# Reading the interface between a minibinder and a Brevibacterium protein

The starting design is a 74-residue minibinder that lays two helices against a helicase associated domain-containing protein from Brevibacterium. All structures and binding outcomes here are computational estimates, and none has been measured.

Target: MGRGRVDFDRGIARVASYAREHGHANPKAGEVWLDWQVGTWVANLRLKYRRGELSAEQIADAEQTGVRLVPPYRDPKPRPPTRAEKREALFHSRLDQLEEFHRTHHHINVRQLVGVEGWDTAGRWVARLRYSYRRGELPASVVARAESMGIVWQPGKGARVSAVAISGGVPRQSDEIARLRKFAKSTAPQTRADPVSRGDFLTGSHRK

Starting binder: SEEDEDEARELQGVLSVLTEDIVQLIKNFIEKVKKNGATEEAVKDFRAELRDLVKEFPPAYIDYLKALRRIAAQ

The predicted pose of the binder on its target:
């Protein structure tokens, strides 16, 4: 295909379209896009630049698309994460999934509740955090973040989670939840595990 | 004791999550192979990651069995 002035303007317009779709204007060598040899076209553009065959206006037009006319033509590849960095990111991703629970309950000590879909999975993630912590295998950044989110490292400890709030009443409530409801109905209590109360649970003492 | 029961319950959860993570790692590898083929780098990374996860299982399983033994002895 031709390489004259008309071909240049058309090519630049197509590279601009490529850049809008791909977020960059620096295709791989030999790349084909929409049945067009965009990689070859850009490579030839760079060759003309090195030979001084582009006008100042043509250089400006090319650079406006985001084409790099001088090496390096692409940013260096980021270093791939190490296995340790991947493991750390995995734990942070699990903490990300607990952020909504944290906003609501002000801690992340989700108990493993049988038959409560979703939260049973979260409780198992917390158990793995606790186990990894006890073995000294948890990255310091994960420890610090979990502590800032109110984790209790002892197995099975922490605030209760109301099964009613999680499941809407199916599956069956634990004995602990049933006892809490009994206290809540006799007063206007506040409990750590159930925001239904407005703060008059206060003590373990029950008023009929 | 109540501490032993709590530990056993949590270790059961740990073993369950490790199993799910291994399955997910395999699913992710299969998707990568479908998209990009089974490159030497992808296979090497998968084998290393799988080995790391599989190595976490026996200590957790042993600790789980030890907790169950303590419960049964009481």
């Amino acid at each position: 295909m031709g390489r004259g002035r008309v071909d240049f303007d058309r090519g630049i317009a197509r590279v601009a379209s490529y850049a809008r779709e791909h977020g960059h204007a620096n295709p791989k060598a030999g790349e084909v896009w929409l049945d067009w040899q965009v990689g070859t076209w850009v490579a030839n553009l760079r060759l003309k630049y090195r030979r001084g065959e582009l006008s100042a206006e043509q250089i400006a037009d090319a650079e406006q698309t985001g084409v790099r006319l001088v090496p390096p033509y692409r940013d260096p590849k980021p270093r791939p994460p190490t296995r340790a960095e991947k493991r750390e990111a995995l734990f942070h991703s699990r903490l990300d999934q607990l952020e909504e629970f944290h906003r609501t309950h002000h801690h992340i000590n989700v108990r493993q509740l049988v038959g409560v879909e979703g939260w049973d999975t979260a409780g198992r993630w917390v158990a793995r955090l606790r186990y990894s912590y006890r073995r000294g295998e948890l990255p310091a950044s994960v420890v610090a973040r979990a502590e800032s989110m109110g984790i209790v490292w002892q197995p099975g400890k922490g605030a209760r989670v109301s099964a009613v709030a999680i499941s809407g009443g199916v599956p069956r409530q634990s004995d602990e939840i049933a006892r809490l409801r009994k206290f809540a109905k006799s007063t206007a209590p506040q409990t750590r595990a159930d925001p239904v109360s407005r703060g008059d649970f206060l003590t373990g003492s029950h008023r009929k | 004791s109540e501490e032993d029961e709590d530990e056993a319950r949590e270790l059961q959860g740990v073993l369950s999550v490790l199993t799910e993570d291994i399955v997910q790692l395999i699913k992710n590898f299969i998707e990568k192979v479908k998209k990009n083929g089974a490159t030497e780098e992808a296979v090497k990374d998968f084998r290393a990651e799988l080995r790391d996860l599989v190595k976490e299982f026996p200590p957790a399983y042993i600790d789980y069995l030890k907790a169950l033994r303590r419960i049964a002895a009481q």

The site is rich in arginine, and the binder meets it with acidic side chains. On helix 1, binder D6 pairs with target K157, E10 with target R130, E20 with target R124, and D21 with target R94 and R128. Between them, binder L11, V14 and V17 pack along the target helix carrying W125 and Y131. On helix 2, binder E49 pairs with target K86, D52 with target R83, and E56 with target R87 and R128.

Each variant adds mutations to the running best, initially this design, and is compared with it.

## 1. D6E/A48G

Q: Could D6E/A48G give the binder a tighter hold on the target?

A: No, the predicted hold is looser. Binder D6 packs on target G156 and pairs with K157, whereas the longer glutamate only grazes that loop. On helix 2, glycine gives up most of alanine's contact with target R83 and may also weaken the helix. The pose shifts, breaking binder E10's salt bridge with target R130. Either mutation could be responsible.

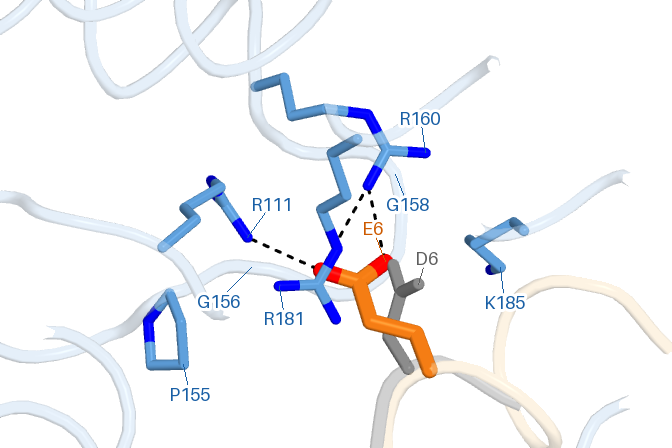
Binder D6E near target R111, P155, G156 and R160, with the old side chain gray, the new one orange and target residues blue. These views use one predicted model apiece and draw its polar contacts as dashes; only those that persist from model to model count as bonds in the text.

## 2. K27E

Q: Quick sanity check on K27E: gain, loss, or wash?

A: A predicted loss. Neither residue at this helix 1 position touches the target steadily, so local contacts do not explain it. The binder moves, and its E10 trades target R130 for R134 while its E56 approaches the like-charged target E137. Extra negative charge is evidently no automatic benefit, even against a basic site.

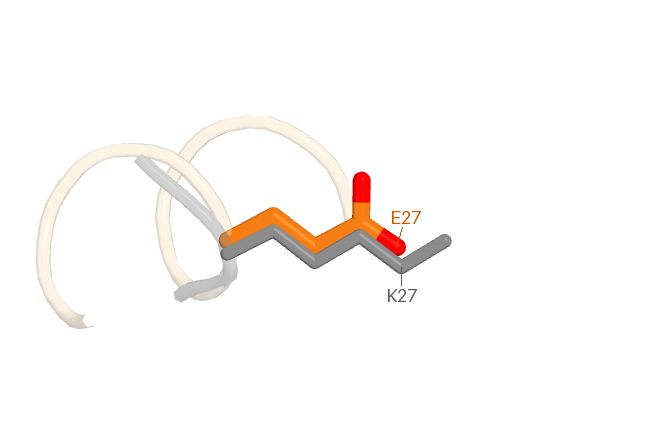
Binder K27E, with no target residue near enough to draw.

## 3. E5Y/P58N/A60G

Q: Is binding to the target worse or better with E5Y/P58N/A60G?

A: Neither; predicted binding is about the same. Binder position 5 goes from no steady contact to packing on target I177, L180 and R181, with a hydrogen bond to R181. Position 58 stays off the interface. Binder G60 keeps the backbone hydrogen bond to target Y131 but loses alanine's packing. With binder E10 again switching from target R130 to R134, gains and losses may cancel.

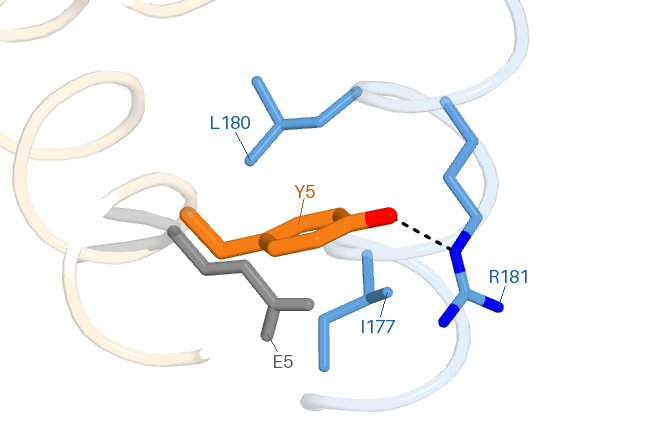
Binder E5Y beside target I177, L180 and R181.

## 4. E7L/P59Y

Q: Could E7L/P59Y tighten the binder's hold?

A: No, the modelled hold loosens. Binder E7 only brushes target R134 and P155, and leucine makes no steady contact. On helix 2, Y59 packs on target R135 as proline does, but the backbone hydrogen bond to target Y131 disappears. Binder E10 also leaves target R130. The two mutations' effects cannot be separated, and the starting design remains the running best.

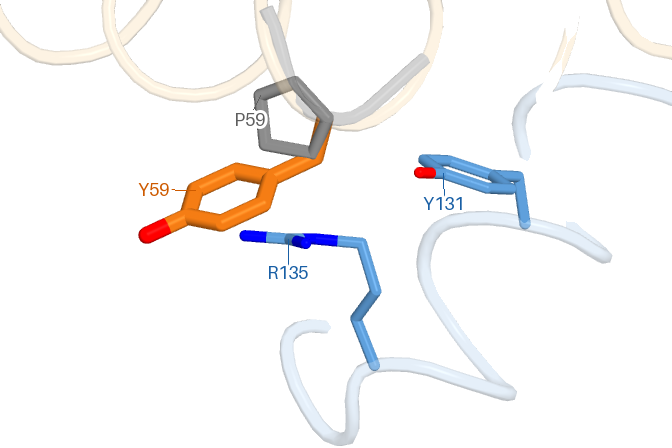
Binder P59Y with target Y131 and R135.

## 5. E5Y/V14A/A48K

Q: Quick check on E5Y/V14A/A48K: gain, loss, or wash?

A: A predicted gain, and all three mutations enter the running best. Binder Y5 makes no steady contact this time. A14 keeps valine's packing on target A127 and R128 but loses Y131; a smaller side chain might let helix 1 settle differently. Binder K48 packs on target R83 despite their like charges. The contacts offer no clear explanation, and no single mutation earns the credit. In the new pose, binder E7 and D63 both pair with target R134.

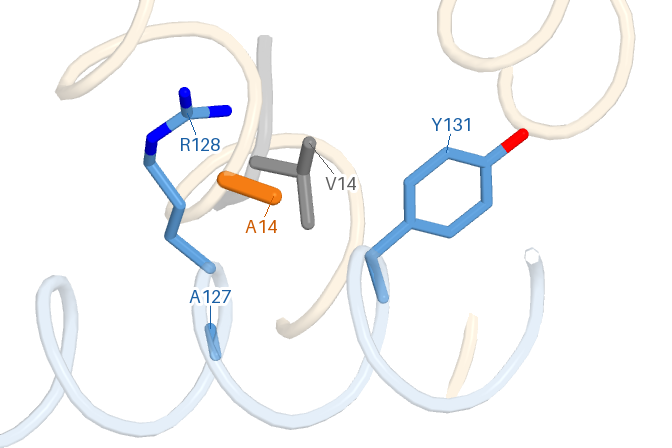
Binder V14A against target A127, R128 and Y131.

## 6. E10M/V17R/E49D

Q: Is binding worse or better with E10M/V17R/E49D?

A: Far worse, by prediction, with no reliable bound arrangement found. In the running best, binder E10 pairs with target R130, V17 packs on target R124, W125 and R128, and E49 pairs with target K86. Methionine removes a charge, arginine would crowd a positive charge between two target arginines, and aspartate shortens the reach. Each is a plausible cause.

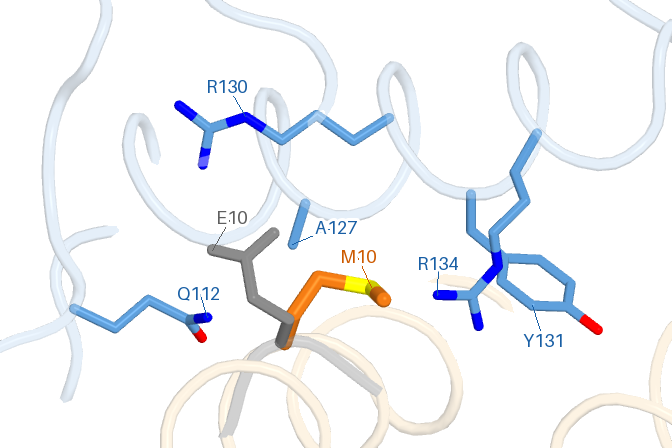
Binder E10M laid onto the earlier pose, near target Q112, A127, R130, Y131 and R134.

## 7. E56D

Q: Could E56D give a tighter hold on the target?

A: No, a looser hold is predicted. Aspartate keeps this helix 2 position's salt bridges with target R87 and R128 and even adds R135. However, the pose shifts, and binder D21 loses target R128 while binder D63 loses target R134. The shorter side chain may reach its partners only at a cost elsewhere.

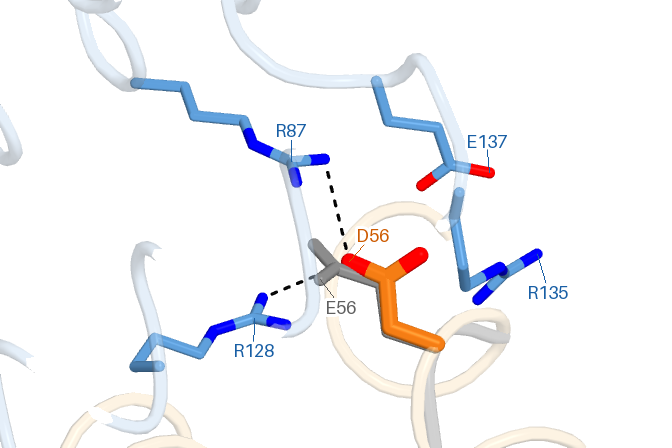
Binder E56D among target R87, R128, R135 and E137.

## 8. E7Y/E49H

Q: Gain, loss, or wash for E7Y/E49H?

A: A large predicted loss. Binder Y7 only grazes target R134, where glutamate makes a salt bridge. Binder H49 still packs on target R83 but no longer pairs with K86. Binder D63 also loses target R134. Removing an acid from each helix probably suits this basic surface poorly, though their shares are unknown.

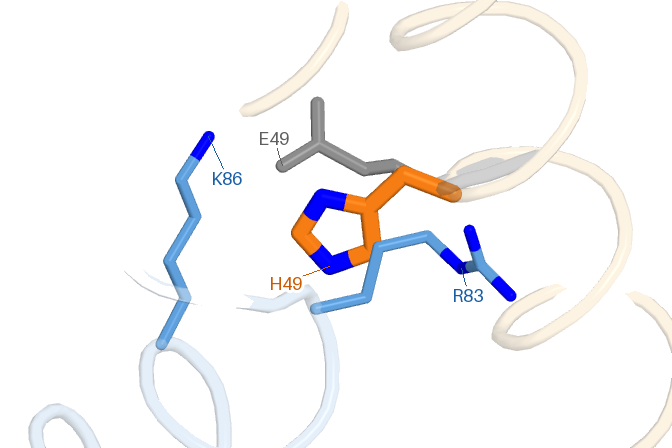
Binder E49H beside target R83 and K86.

## 9. K48R/E49D/E56D

Q: Does K48R/E49D/E56D make binding worse or better?

A: Much worse, as computed. Every charge on helix 2 is conserved. Binder R48 still lies against target R83, D49 pairs with target K86 but stops packing on R83, and D56 pairs with target R87 and R128. The same two distant salt bridges break as with E56D alone. The larger drop suggests an added cost from K48R, E49D or both, so side-chain shape seems to matter alongside charge.

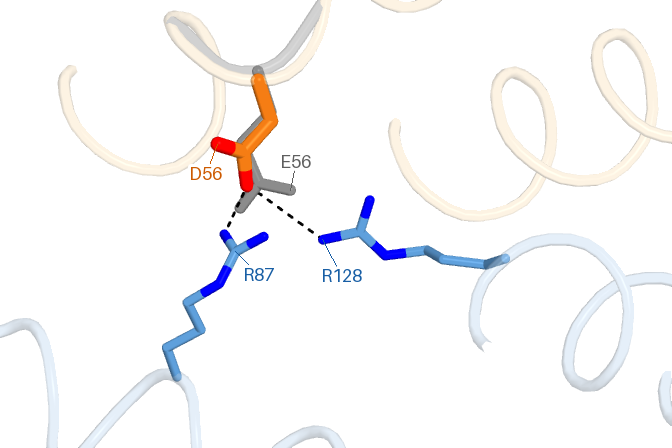
Binder E56D with target R87 and R128.

## 10. E20W/D63I

Q: Could E20W/D63I strengthen the binder's hold?

A: No, the predicted hold is far looser, and the binder has no dependable placement. In the running best, binder E20 on helix 1 pairs with target R124, while binder D63 on helix 2 hydrogen-bonds to target Y131 and pairs with R134. Hydrophobic replacements cannot form those salt bridges, and tryptophan's bulk may add trouble. Neither mutation is tested alone.

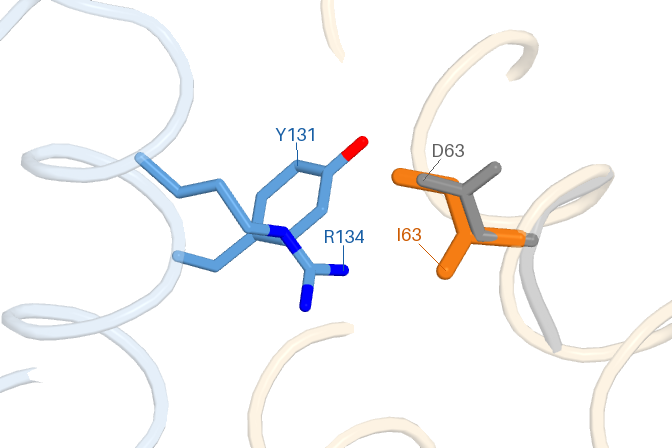
Binder D63I laid onto the earlier pose, beside target Y131 and R134.

## 11. E7I/S16T

Q: Quick check on E7I/S16T: gain, loss, or wash?

A: A predicted wash. Binder I7 gives up the salt bridge with target R134, as does binder D63. Binder T16 packs on target R124 in place of serine's hydrogen bond. A new salt bridge from binder E2 to target R160 may compensate. Pairing with target R134 appears dispensable here, which hints that E49H matters in variant 8.

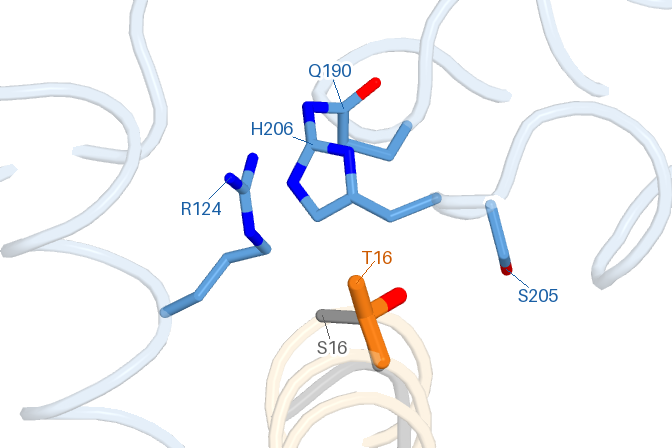
Binder S16T near target R124, Q190, S205 and H206.

## 12. R9V/L18I/P59N

Q: Is binding worse or better with R9V/L18I/P59N?

A: Neither; the prediction hardly changes. Binder V9 loses arginine's packing on target W119 but keeps the hydrogen bond to Q112, which runs through the backbone. Binder I18 packs on target R128, which leucine only brushes. Binder N59 retains contact with target R135 but loses the hydrogen bond to Y131. These small trades seem to balance.

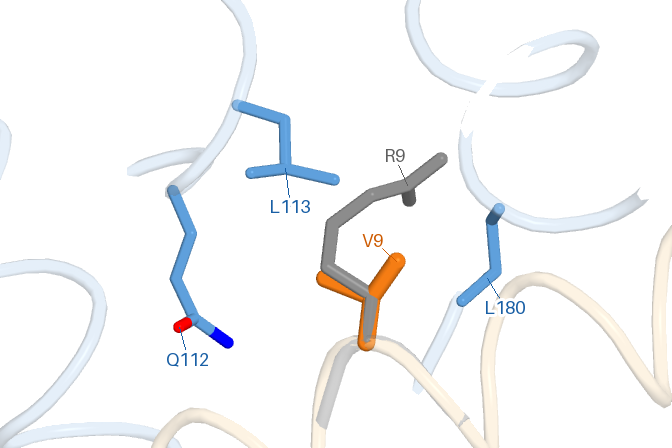
Binder R9V near target Q112, L113 and L180.

## 13. P58N/L68Q

Q: Could P58N/L68Q give the binder a tighter hold?

A: Yes, a tighter predicted hold, and both mutations join the running best. Neither helix 2 position contacts the target steadily, before or after. The pose shifts so that binder L18 packs on target R128, while binder D21 loses its salt bridge to that arginine. Removing a proline could relax the helix, but any such indirect effect is conjecture, and neither mutation is isolated.

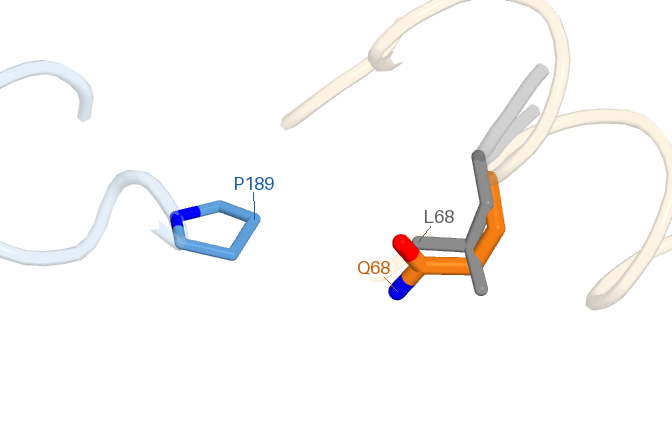
Binder L68Q near target P189.

## 14. E56A

Q: Quick sanity check on E56A: gain, loss, or wash?

A: A predicted loss. Alanine removes the like-charge encounter with target E137, but also the salt bridges with target R87 and R128. Binder D52 picks up target R87, apparently without making up the difference. Together with E56D, this suggests that position 56 needs both glutamate's charge and its length.

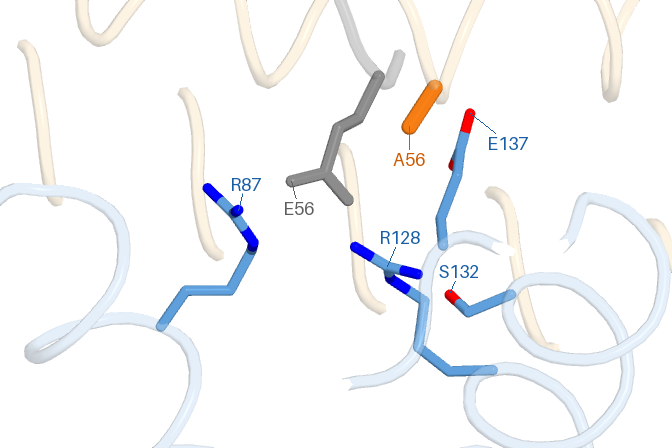
Binder E56A with target R87, R128, S132 and E137.

## 15. D21E

Q: Is binding to the target worse or better with D21E?

A: Better, by prediction, and D21E joins the running best. Binder D21 now pairs only with target R94. Glutamate, one methylene longer, pairs with both R94 and R128 and packs on target L90 and R94. That extra reach from helix 1 probably explains the gain, even though binder D63 loses its hydrogen bond to target Y131.

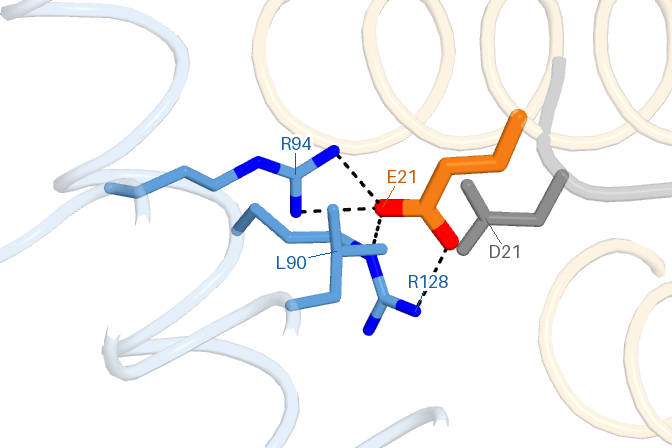
Binder D21E among target L90, R94 and R128.

## 16. L15M

Q: Could L15M tighten the hold on the target?

A: No, the modelled hold stays similar. Neither leucine nor methionine at this helix 1 position makes steady target contact. The pose moves, but the exchange of one hydrophobic side chain for another appears to be tolerated.

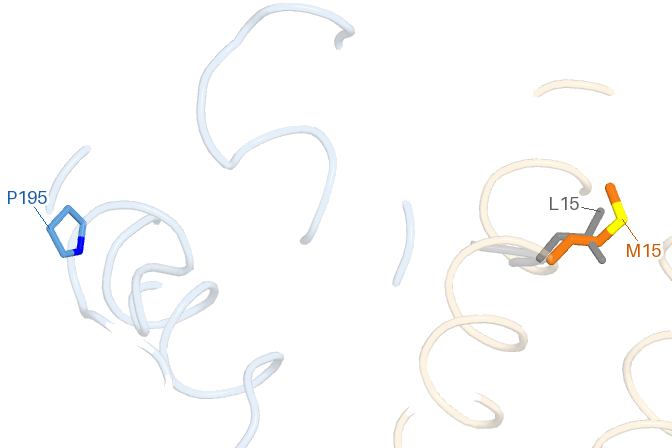
Binder L15M near target P195.

## 17. V54I

Q: Gain, loss, or wash for V54I?

A: A predicted wash. Isoleucine adds one carbon on helix 2 while keeping valine's branched, nonpolar character. Like valine, it has no steady partner on the target, so there is probably little to gain.

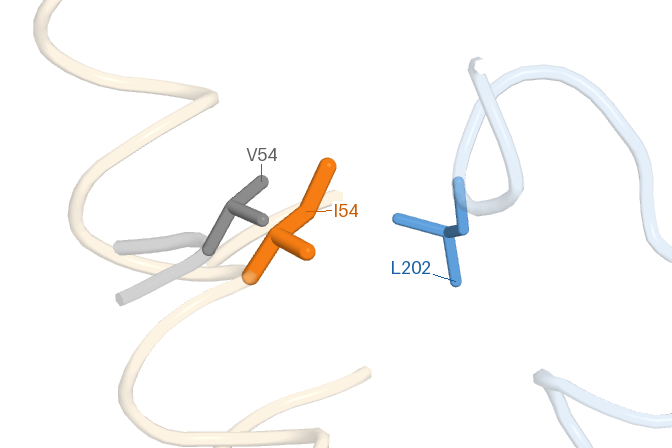
Binder V54I near target L202.

## 18. A60G

Q: Is binding worse or better with A60G?

A: Neither; predicted binding stays about level. Glycine loses alanine's packing on target Y131 but keeps the backbone hydrogen bond. Binder L18 and E56 gain contacts with that tyrosine, while binder E7 loses target R134. The methyl group seems dispensable, and the running best keeps A60.

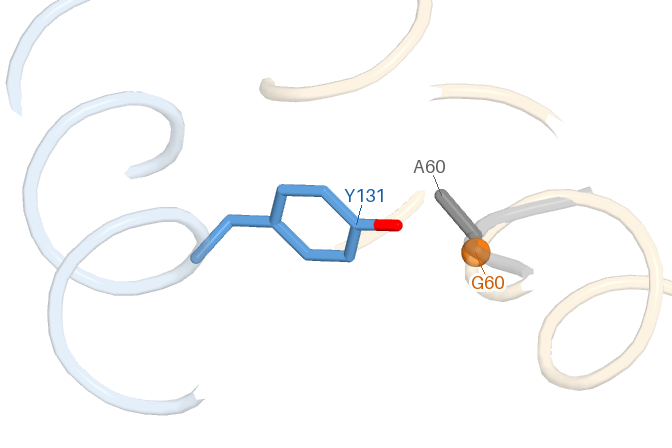
Binder A60G beside target Y131.

## What this target wants from a binder

The overall best design is variant 15, carrying E5Y/V14A/D21E/A48K/P58N/L68Q. Its predicted binding is far better than the starting design's, and its interface is modelled with confidence.

Final binder: SEEDYDEARELQGALSVLTEEIVQLIKNFIEKVKKNGATEEAVKDFRKELRDLVKEFNPAYIDYLKAQRRIAAQ

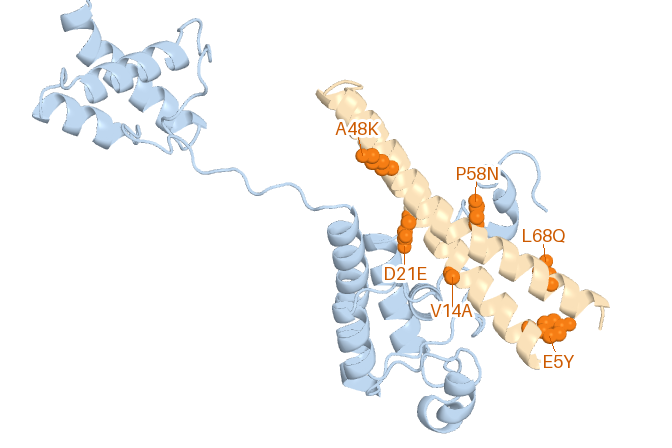
The whole final complex, with the target pale blue, the binder pale orange and side chains that differ from the start as orange spheres.

The predictions favor acids that comfortably reach the target's basic residues. The clearest cases, each tested alone, are glutamates at binder positions 21 and 56, which share target R128 and pair with R94 and R87 respectively. Binder E10, E20, E49 and D52 extend the network to target R130, R124, K86 and R83. Every variant replacing E10, E20 or E49 fares far worse in prediction, although always alongside other mutations.

Between the charges, the favored design has nonpolar packing: binder L11 and A14 on target Y131, V17 on target R124, W125 and R128, and L18 on target R128. Binder position 60 needs little side chain for its backbone hydrogen bond to target Y131. Positions 15 and 54 accept conservative swaps, and positions 7 and 9 show some tolerance.

The predictions argue against shortening binder E21 or E56, replacing the central acids with uncharged residues, and adding negative charge where it has no partner, as with K27E. Arginine at binder position 17 is also suspect. Even positions away from the interface can change the computed pose and outcome, so each mutation is best judged across the whole interface.